Reading a Helical Binder Against an Acyl Carrier Protein

How does a small helical protein hold a surface that is greasy in the middle and acidic around the edges? The target here is an acyl carrier protein from Streptomyces, a member of the family that carries growing acyl chains during biosynthesis. Its site offers leucine, phenylalanine and tyrosine side chains to pack against, but aspartates and glutamates lie close by, with polar asparagine and threonine between them. A binder has to bury the greasy part without leaving its own charges or bulk in the wrong place.

Every structure and every outcome below comes from computation, not from a laboratory measurement.

Target sequence: MKVKEFTLDDLVRILRECADQDVWTEIELGADIADEGFDSLGYDSLSLFNTLTRIENEFGVELSFDIVYTAATPGTLVKVVNEALPNKA
Starting binder: SKKKLKKRIDKAADEANSALDQLEESATADNADDIKKKADLLLDVFTEYLDKRVSSEDDDIKKRKDKAIKKMRARVKRLEDKLEKMAKANQ

This is the structural model for those sequences.
């Protein structure tokens, strides 16, 4: 509550910024995308890598990038980012 | 189409260079090992992307892909050399 957090809305915003014009996605829909694989949303490993670097820079976190090789979902990424948030100062 | 594939190579290179710019900007002596691991991963991801998304028997496309990979590998090495220098300076 008093602790800054990373939300799914934060991730959706960044994903839209990193979207390639050749990539189509359901991010604008009200559908629950938290459990959809990034590949199903149209994000490849390079797009996901870019997403991770932007998260690191904007939120001051250090992330393990192994996630680009897994069947990651937005929900999983939100969790990982929140676990990596600095001392929440 | 051939033009679409060339554009895909160029755009992927732009995206990878942007990511490397961000990694290099965030690099410090304290996180140099972490940045190095991420730069190595980026080279793998970039190479894999081109192999999967730019598949062609056209010699011009193959040459362009190989050139892009070679240039990216060289850039990653330059960053890694900088990182090693930063880490030693912090000794």
């Amino acid at each position: 509550m008093k602790v800054k957090e990373f939300t799914l809305d934060d991730l959706v915003r960044i994903l839209r910024e990193c979207a390639d014009q050749d990539v189509w996605t359901e991010i604008e829909l009200g559908a629950d995308i938290a459990d959809e694989g990034f590949d199903s949303l149209g994000y490849d490993s390079l797009s996901l890598f870019n997403t991770l670097t932007r998260i690191e820079n904007e939120f001051g976190v250090e992330l393990s990038f192994d996630i680009v090789y897994t069947a990651a979902t937005p929900g999983t990424l939100v969790k990982v980012v929140n676990e990596a948030l600095p001392n929440k100062a | 189409s051939k033009k679409k594939l060339k554009k895909r190579i160029d755009k992927a290179a732009d995206e990878a260079n942007s990511a490397l710019d961000q990694l290099e900007e965030s690099a410090t002596a304290d996180n140099a090992d972490d940045i190095k691991k991420k730069a190595d991963l980026l080279l793998d991801v970039f190479t894999e992307y081109l192999d999967k998304r730019v598949s062609s028997e056209d010699d011009d496309i193959k040459k362009r892909k190989d050139k892009a990979i070679k240039k990216m590998r060289a850039r990653v090495k330059r960053l890694e050399d900088k990182l090693e220098k930063m880490a030693k300076a912090n000794q």

In the starting model, two binder helices do the work. Leu23, Leu41 and Leu42 of the binder pack on the target's Phe49, while binder Lys38 pairs with the target's Glu56. Each round below tests one or two substitutions on the current lead, the best design so far.

1. Would Glu15 to Gln together with Tyr49 to Lys be considered an affinity-maturing change? In the starting binder, Glu15 reaches the target's Asn50 only through its backbone, and Tyr49 packs on the target's Asp44 and Leu46. Yes, the pair is predicted to mature affinity, and it becomes the current lead. Gln15 now hydrogen-bonds to the backbone of the target's Cys18 and packs on Leu46; Lys49 keeps its packing and adds a salt bridge with Asp44. Trading negative for neutral and neutral for positive probably suits this acidic rim, though the two effects cannot be separated.

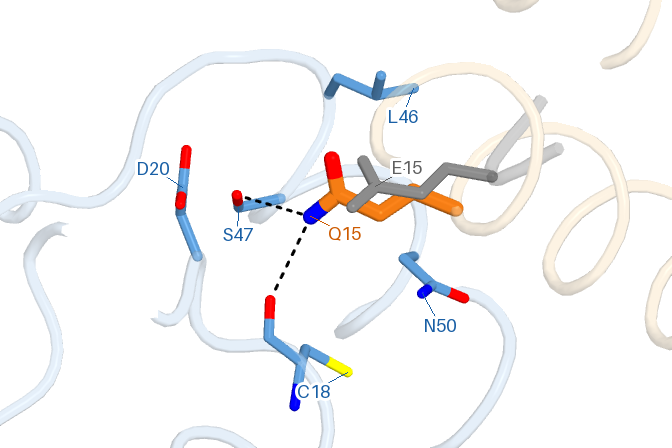
Glu15 to Gln, with the old side chain in gray, the new one in orange and the target's Cys18, Asp20, Leu46, Ser47 and Asn50 in blue. These views use one predicted model apiece and draw its polar contacts as dashes; the text goes by what most predictions agree on, which may be fewer bonds.

2. When comparing with the current lead, does the version with Ala16 to Tyr and Glu25 to His have improved binding to the target? Binder Ala16 only grazes the target's Leu46, and Glu25 only grazes Asn57. No, predicted binding declines, and the lead stands. Tyr16 packs on Leu46, but His25 holds no steady contact, and nearby Ala19 of the binder loses its packing on the target's Phe49 and Asn50. The bulk of tyrosine may disturb that close fit, though histidine arrives in the same round.

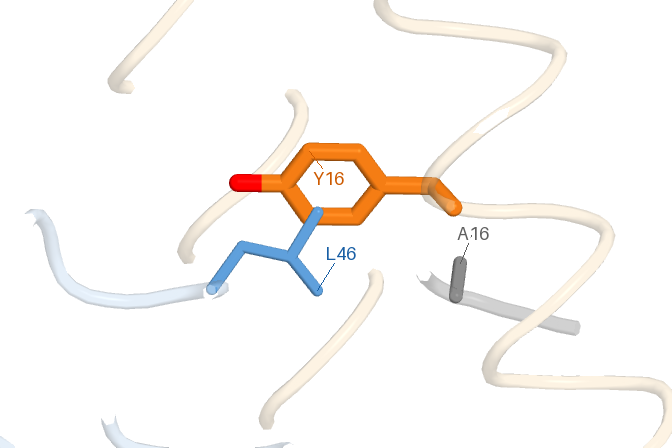
Ala16 to Tyr beside the target's Leu46.

3. How would you classify the effect of Lys11 to Asn on binding: increased, decreased or unchanged? Lys11 of the binder forms a salt bridge with the target's Asp20, so the substitution gives up a charge pair. The prediction is increased, and Asn11 joins the current lead. It packs on the target's Gln21, while binder Arg8 gains a salt bridge with Asp22 and binder Gln15 packs on Asp20. A shorter, neutral side chain may leave these neighbors freer to engage the acidic loop.

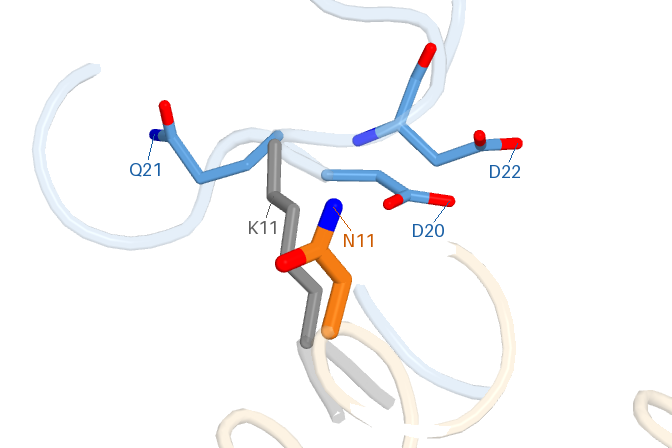
Lys11 to Asn near the target's Asp20, Gln21 and Asp22.

4. Does the variant with Ala16 to Val and Asp66 to Lys outperform the current lead? Ala16 again touches the target's Leu46 only lightly, and Asp66, on the binder's third helix, has no steady target contact. No, it is predicted to underperform, so neither substitution is kept. Val16 does pack on Leu46, and Lys66 remains without a steady contact. The listed contacts do not explain the decline, and the round cannot say which substitution is responsible.

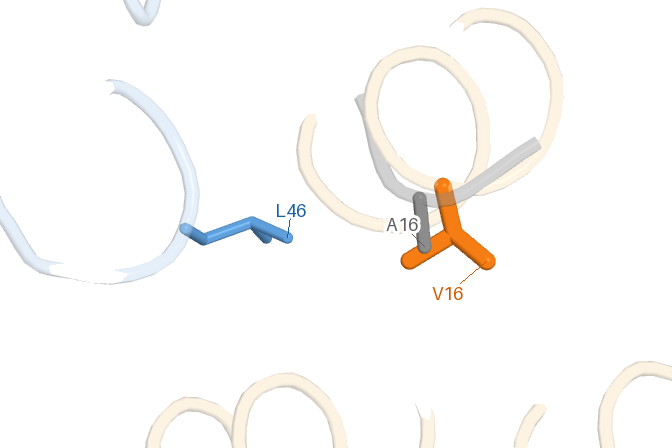
Ala16 to Val beside the target's Leu46.

5. Does Ala12 to Arg impair binding of this binder to the target? Ala12 sits on the first helix, just brushing the target's Leu46, with acidic residues not far away. Yes, binding is predicted to be badly impaired, and alanine stays. Arg12 forms salt bridges with the target's Asp20 and Asp44 and packs on Leu46, yet binder Lys49 loses its salt bridge with Asp20 and binder Lys38 its hydrogen bond to the backbone of Leu63. The large new side chain perhaps competes with contacts already in place.

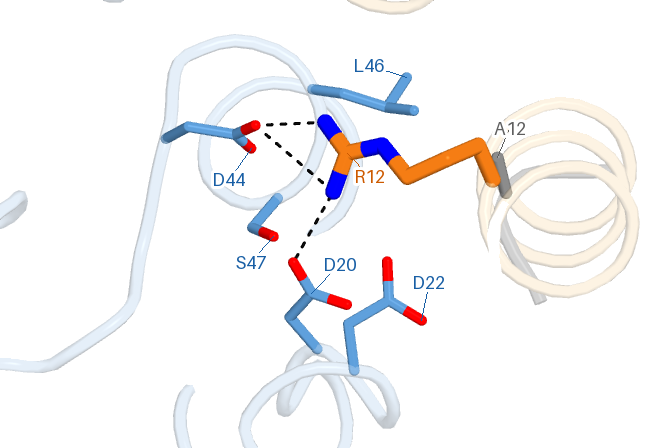
Ala12 to Arg among the target's Asp20, Asp22, Asp44, Leu46 and Ser47.

6. What do Gln15 to Leu and Ala19 to Trp, made together, do to the binder's affinity for the target? Gln15 hydrogen-bonds to the backbone of the target's Cys18 and packs on Asp20, Leu46 and Ser47; Ala19 packs on Phe49 and Asn50, and its backbone hydrogen-bonds to Asn50. The pair is predicted to lower affinity greatly, and the lead is unchanged. The model cannot place this complex with confidence, so its new contacts are not worth interpreting. Lost polarity at 15 and added bulk at 19 are both possible causes.

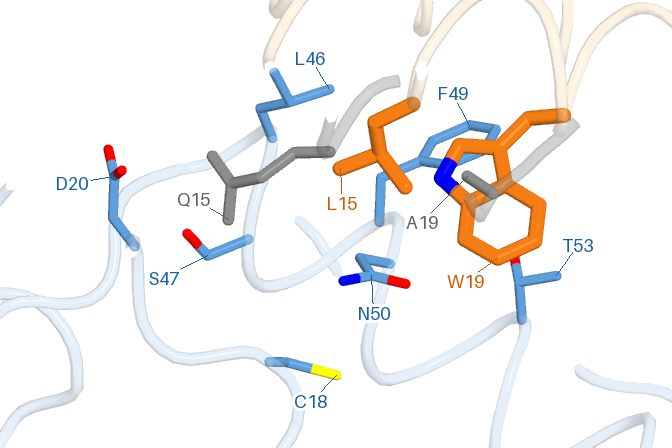
Gln15 to Leu and Ala19 to Trp, with the target's Cys18, Asp20, Leu46, Ser47, Phe49, Asn50 and Thr53.

7. Would Gln15 to Tyr with Leu41 to Ala be considered an affinity-maturing change? Gln15 holds the contacts just described, while binder Leu41 packs on the target's Phe49, Phe65 and Tyr69. No, the pair is predicted to erode affinity severely, and both old residues remain. Tyr15 packs on Cys18, Ala19, Asp20 and Leu46 of the target and hydrogen-bonds to the backbone of Ala19 and Asp20. Ala41, however, barely reaches Phe49. The lost greasy surface at 41 is a likely contributor, but the round does not isolate it.

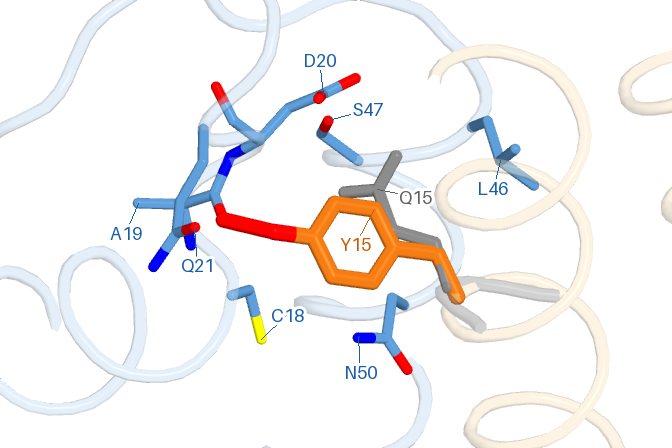
Gln15 to Tyr near the target's Cys18, Ala19, Asp20, Gln21, Leu46, Ser47 and Asn50.

8. When comparing with the current lead, does Gln22 to Asn improve binding to the target? Binder Gln22 packs on the target's Thr53 and Arg54 and hydrogen-bonds to Asn57. Yes, predicted binding improves, and Asn22 is carried forward. The packing on Thr53 and Arg54 survives, while the hydrogen bond moves from Asn57 to Thr53. Asparagine keeps the polar character in a shorter side chain, which may fit this spot better.

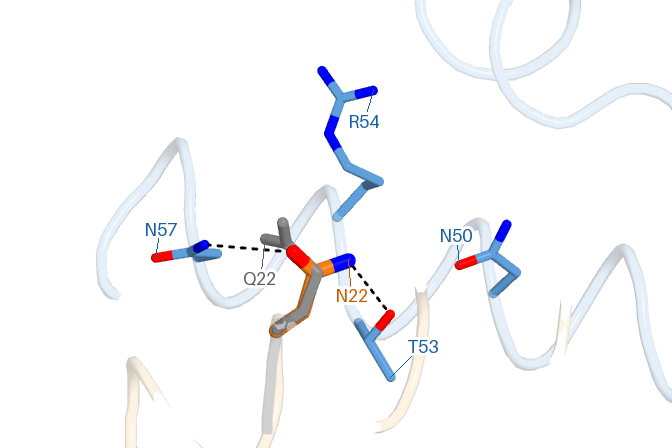
Gln22 to Asn near the target's Asn50, Thr53, Arg54 and Asn57.

9. Is the effect of Ala19 to Ile on binding increased, decreased or unchanged? This position faces the target's Phe49 and Asn50, where extra greasy surface might seem welcome. The prediction is decreased, by a large margin, and alanine stays. Ile19 still packs on both residues, but the backbone hydrogen bond to Asn50 is gone, as are binder Ser18's hydrogen bond to Asn50 and binder Asn22's to Thr53. The added bulk probably disturbs a close approach.

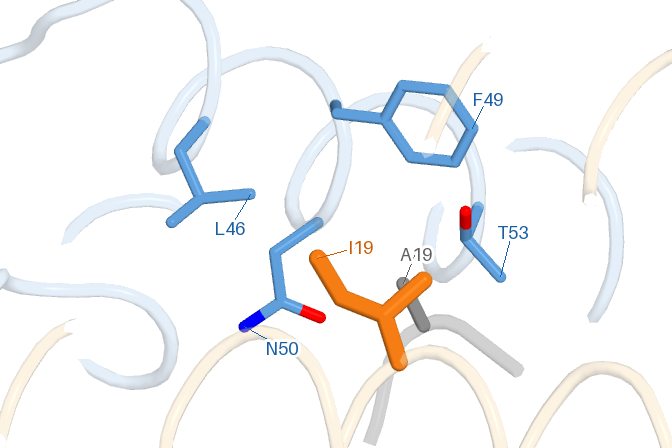
Ala19 to Ile near the target's Leu46, Phe49, Asn50 and Thr53.

10. Does the Asp34 to Ser variant outperform the current lead? Asp34, on the binder's second helix, lies close to the target's Glu56 and Glu62, like charge near like charge. No, the two are predicted to perform about alike, so the lead keeps aspartate. Ser34 removes the negative charge and hydrogen-bonds to Glu62. That looks like better chemistry on paper, but the contacts do not show why it brings no predicted gain.

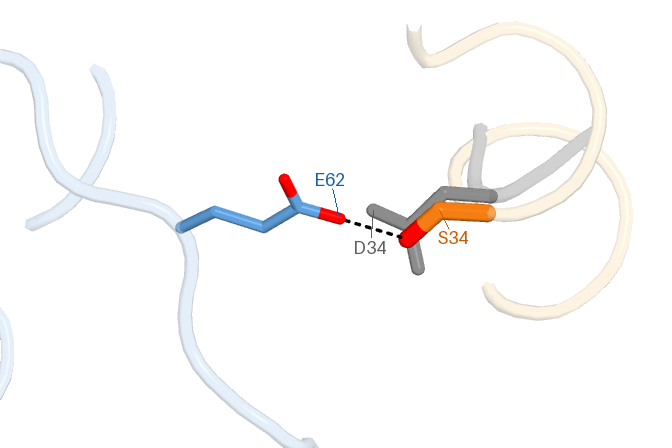
Asp34 to Ser beside the target's Glu62.

11. Does making Glu25 to Ala and Val45 to Ile together impair binding to the target? Binder Glu25 packs on and hydrogen-bonds to the target's Asn57; binder Val45 packs on Ser45 and Leu46. No; binding is predicted to be left about intact, and the lead does not change. Ala25 barely meets Asn57, whereas Ile45 keeps its contacts and reaches Phe49 as well. A loss at one position may offset a gain at the other, but only separate tests could tell.

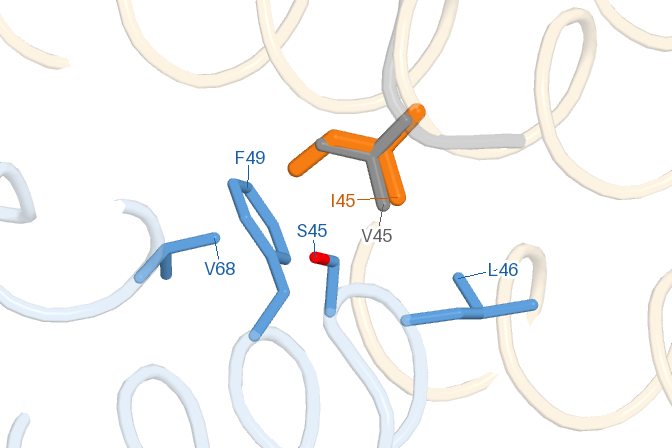
Val45 to Ile near the target's Ser45, Leu46, Phe49 and Val68.

12. What does Ala19 to Leu do to the binder's affinity for the target? The alanine packs on the target's Phe49 and Asn50, with its backbone hydrogen-bonded to Asn50. The substitution is predicted to lower affinity, so Ala19 remains. Leu19 keeps the packing but not the backbone hydrogen bond, and binder Gln15 loses its hydrogen bond to the backbone of Cys18. Again, a larger side chain seems to cost more than its greasy surface returns.

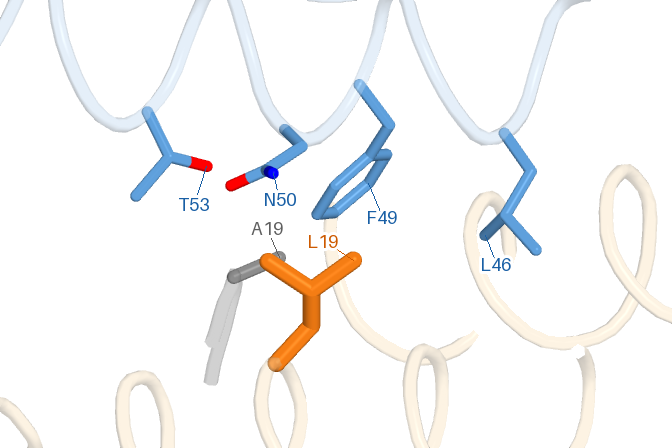
Ala19 to Leu near the target's Leu46, Phe49, Asn50 and Thr53.

13. Would Gln15 to Glu with Leu41 to Phe be considered an affinity-maturing change? Gln15 contacts the target's Cys18, Asp20, Leu46 and Ser47, and Leu41 packs on Phe49 and Tyr69. No, the pair is predicted to erode affinity severely, and the lead holds. Phe41 packs on Phe49, Phe65, Val68 and Tyr69, but Glu15 sits near Asp44 with the same charge, and the salt bridges from binder Arg8 to Asp22 and binder Lys49 to Asp20 disappear. Charge repulsion at 15 is a plausible part of the loss; phenylalanine's share is unknown.

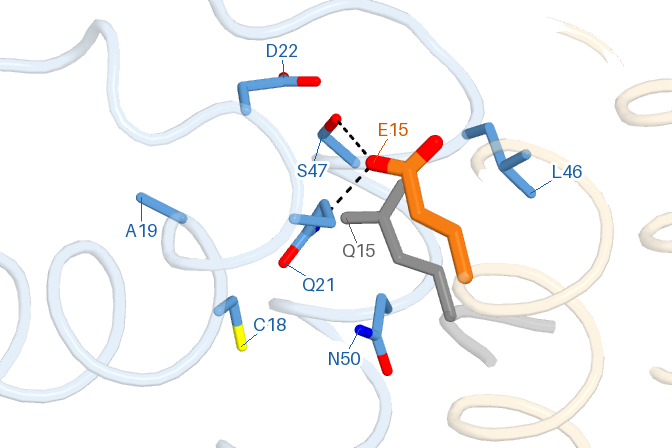
Gln15 to Glu near the target's Cys18, Ala19, Gln21, Asp22, Leu46, Ser47 and Asn50.

14. When comparing with the current lead, does Leu23 to Trp improve binding to the target? Binder Leu23 packs on the target's Phe49 and Thr53. No, predicted binding declines sharply, and leucine is retained. Trp23 packs on Phe49 and Phe65 but gives up Thr53, and neighboring Ala19 of the binder loses its packing on Phe49 and Asn50. The large aromatic ring may simply need more room than this part of the interface offers.

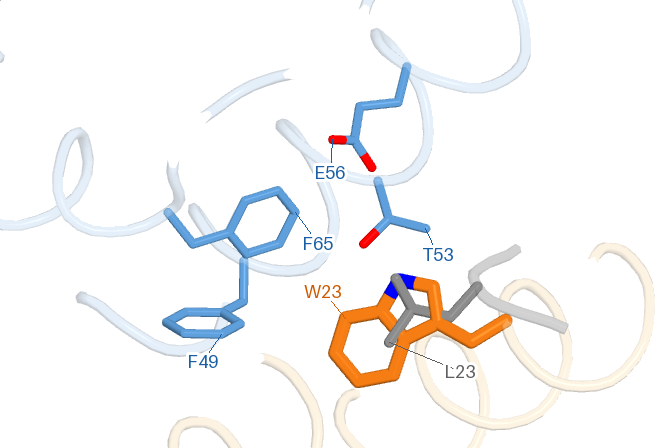
Leu23 to Trp near the target's Phe49, Thr53, Glu56 and Phe65.

15. Is the effect of Gln15 to Arg on binding increased, decreased or unchanged? The glutamine hydrogen-bonds to the backbone of the target's Cys18, and aspartates are within reach. The prediction is decreased, by a large margin, so Gln15 stays. Arg15 forms salt bridges with Asp20 and Asp44 and hydrogen-bonds to Ser47, but the Cys18 bond goes, along with binder Arg8's salt bridge to Asp22 and the binder's Ser18 and Ala19 hydrogen bonds to Asn50. The longer, charged side chain may upset its neighbors.

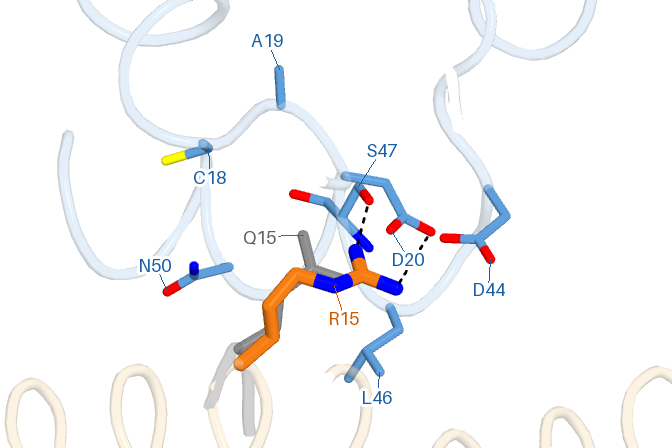
Gln15 to Arg near the target's Cys18, Ala19, Asp20, Asp44, Leu46, Ser47 and Asn50.

16. Does the variant with Arg8 to Glu and Leu23 to Arg outperform the current lead? Binder Arg8 forms a salt bridge with the target's Asp22, and Leu23 packs on Phe49 and Thr53. No, it is predicted to underperform badly, and neither substitution is kept. Glu8 has no steady contact. Arg23 pairs with Glu56, hydrogen-bonds to Thr53 and packs on Phe65, but leaves Phe49. Losing a charge pair and a greasy contact could each hurt; their shares cannot be divided.

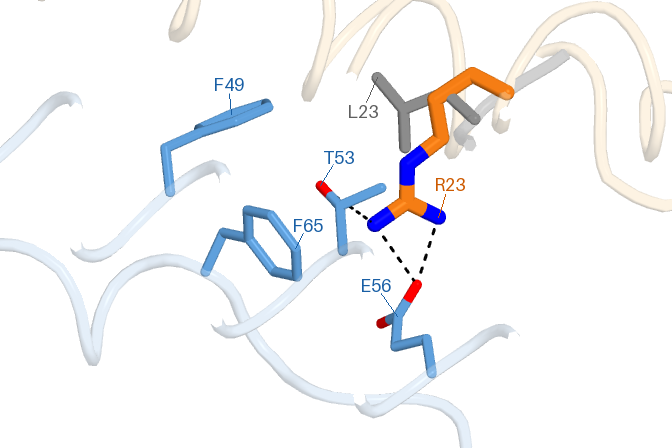
Leu23 to Arg near the target's Phe49, Thr53, Glu56 and Phe65.

17. Does Ala19 to Asp impair binding of this binder to the target? Here the small alanine against the target's Phe49 and Asn50 gives way to a negative charge. Yes, binding is predicted to be strongly impaired, and alanine remains. Asp19 still packs on both residues, but its backbone hydrogen bond to Asn50 is lost, as is the one from binder Ser18. A charged group against greasy Phe49 is probably a poor match.

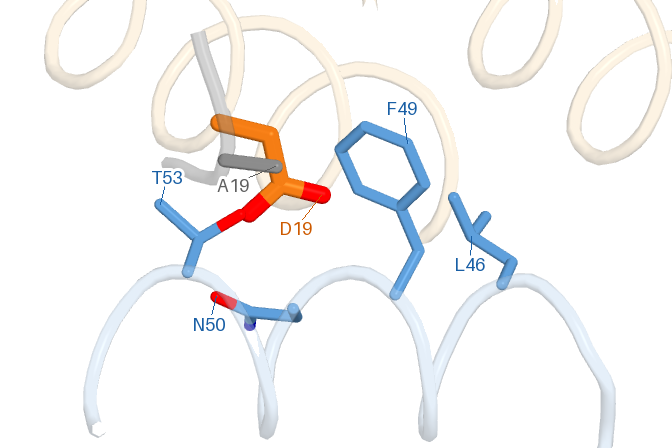
Ala19 to Asp near the target's Leu46, Phe49, Asn50 and Thr53.

18. What does Ala12 to Val do to the binder's affinity for the target? Ala12 makes only light contact with the target's Leu46. The substitution is predicted to lower affinity, and the lead is unchanged. Val12 touches Leu46 just as lightly. Elsewhere, binder Arg53 gains a salt bridge with Asp20, while binder Ser18 loses its hydrogen bond to Asn50. These mixed shifts do not clearly explain the result.

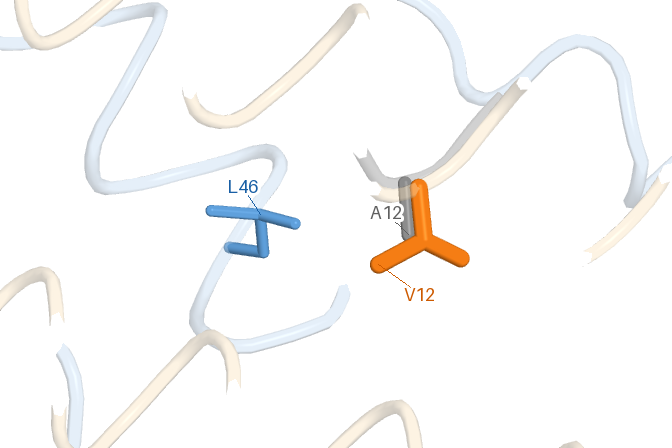
Ala12 to Val beside the target's Leu46.

19. Would Leu41 to Val be considered an affinity-maturing change? Binder Leu41 packs on the target's Phe49 and Tyr69. No, it is predicted to erode affinity, so leucine stays. Val41 packs on the same two residues, so the contact pattern barely separates the designs. A smaller side chain offers less greasy surface, which may account for the decline.

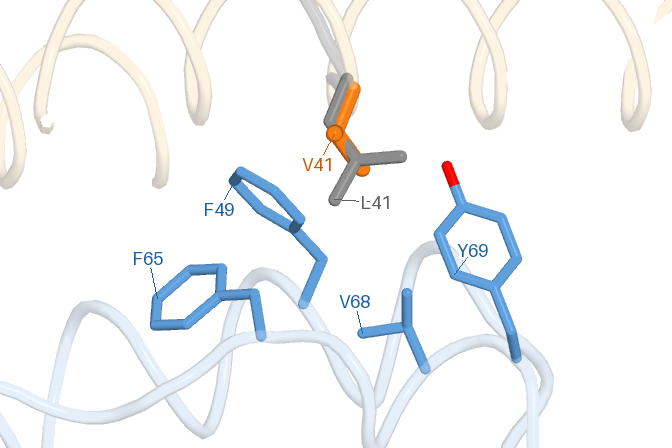
Leu41 to Val near the target's Phe49, Phe65, Val68 and Tyr69.

The best design overall is therefore the lead from round 8, carrying Gln15, Lys49, Asn11 and Asn22. It is predicted to bind far better than the starting binder.

Final binder: SKKKLKKRIDNAADQANSALDNLEESATADNADDIKKKADLLLDVFTEKLDKRVSSEDDDIKKRKDKAIKKMRARVKRLEDKLEKMAKANQ

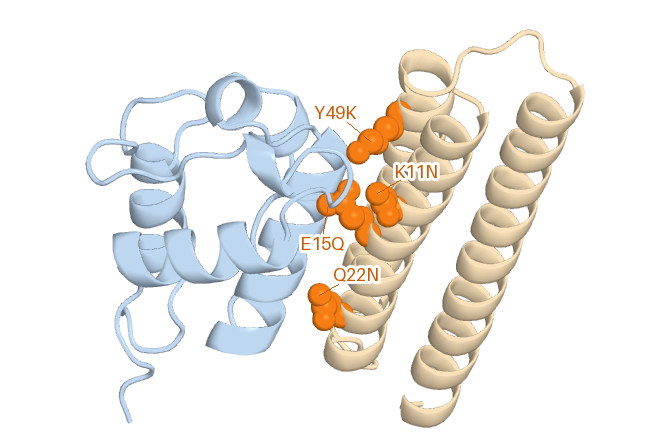
The whole final complex, with the target in pale blue, the binder in pale orange and the side chains that differ from the start shown as orange spheres.

What does this target want from a binder? The predictions favor a leucine at binder position 41, facing the target's Phe49 and Tyr69, and another at 23, facing Phe49 and Thr53. Valine at 41 and tryptophan at 23 each fare worse alone. Position 19 calls for something small: isoleucine, leucine and aspartate all lose to alanine there. Alanine also does best at 12, and probably at 16, although both tests at 16 included a second substitution.

Around that core, the predictions favor polar side chains of modest size. Gln15 suits the Cys18 edge; arginine alone is much worse, while leucine, tyrosine and glutamate were tested only in company. Asn11 and Asn22 each improve on longer side chains. Lys49 matches the acidic Asp20 and Asp44, though its benefit was never separated from that of Gln15. Arg8 and Lys38 also pair with target acids, but neither has been tested alone.

The main thing to avoid is adding bulk or charge just because a new contact looks available. Arginine at 12 or 15 gains salt bridges and still loses ground in the predictions. A new contact helps only if the neighboring ones survive it.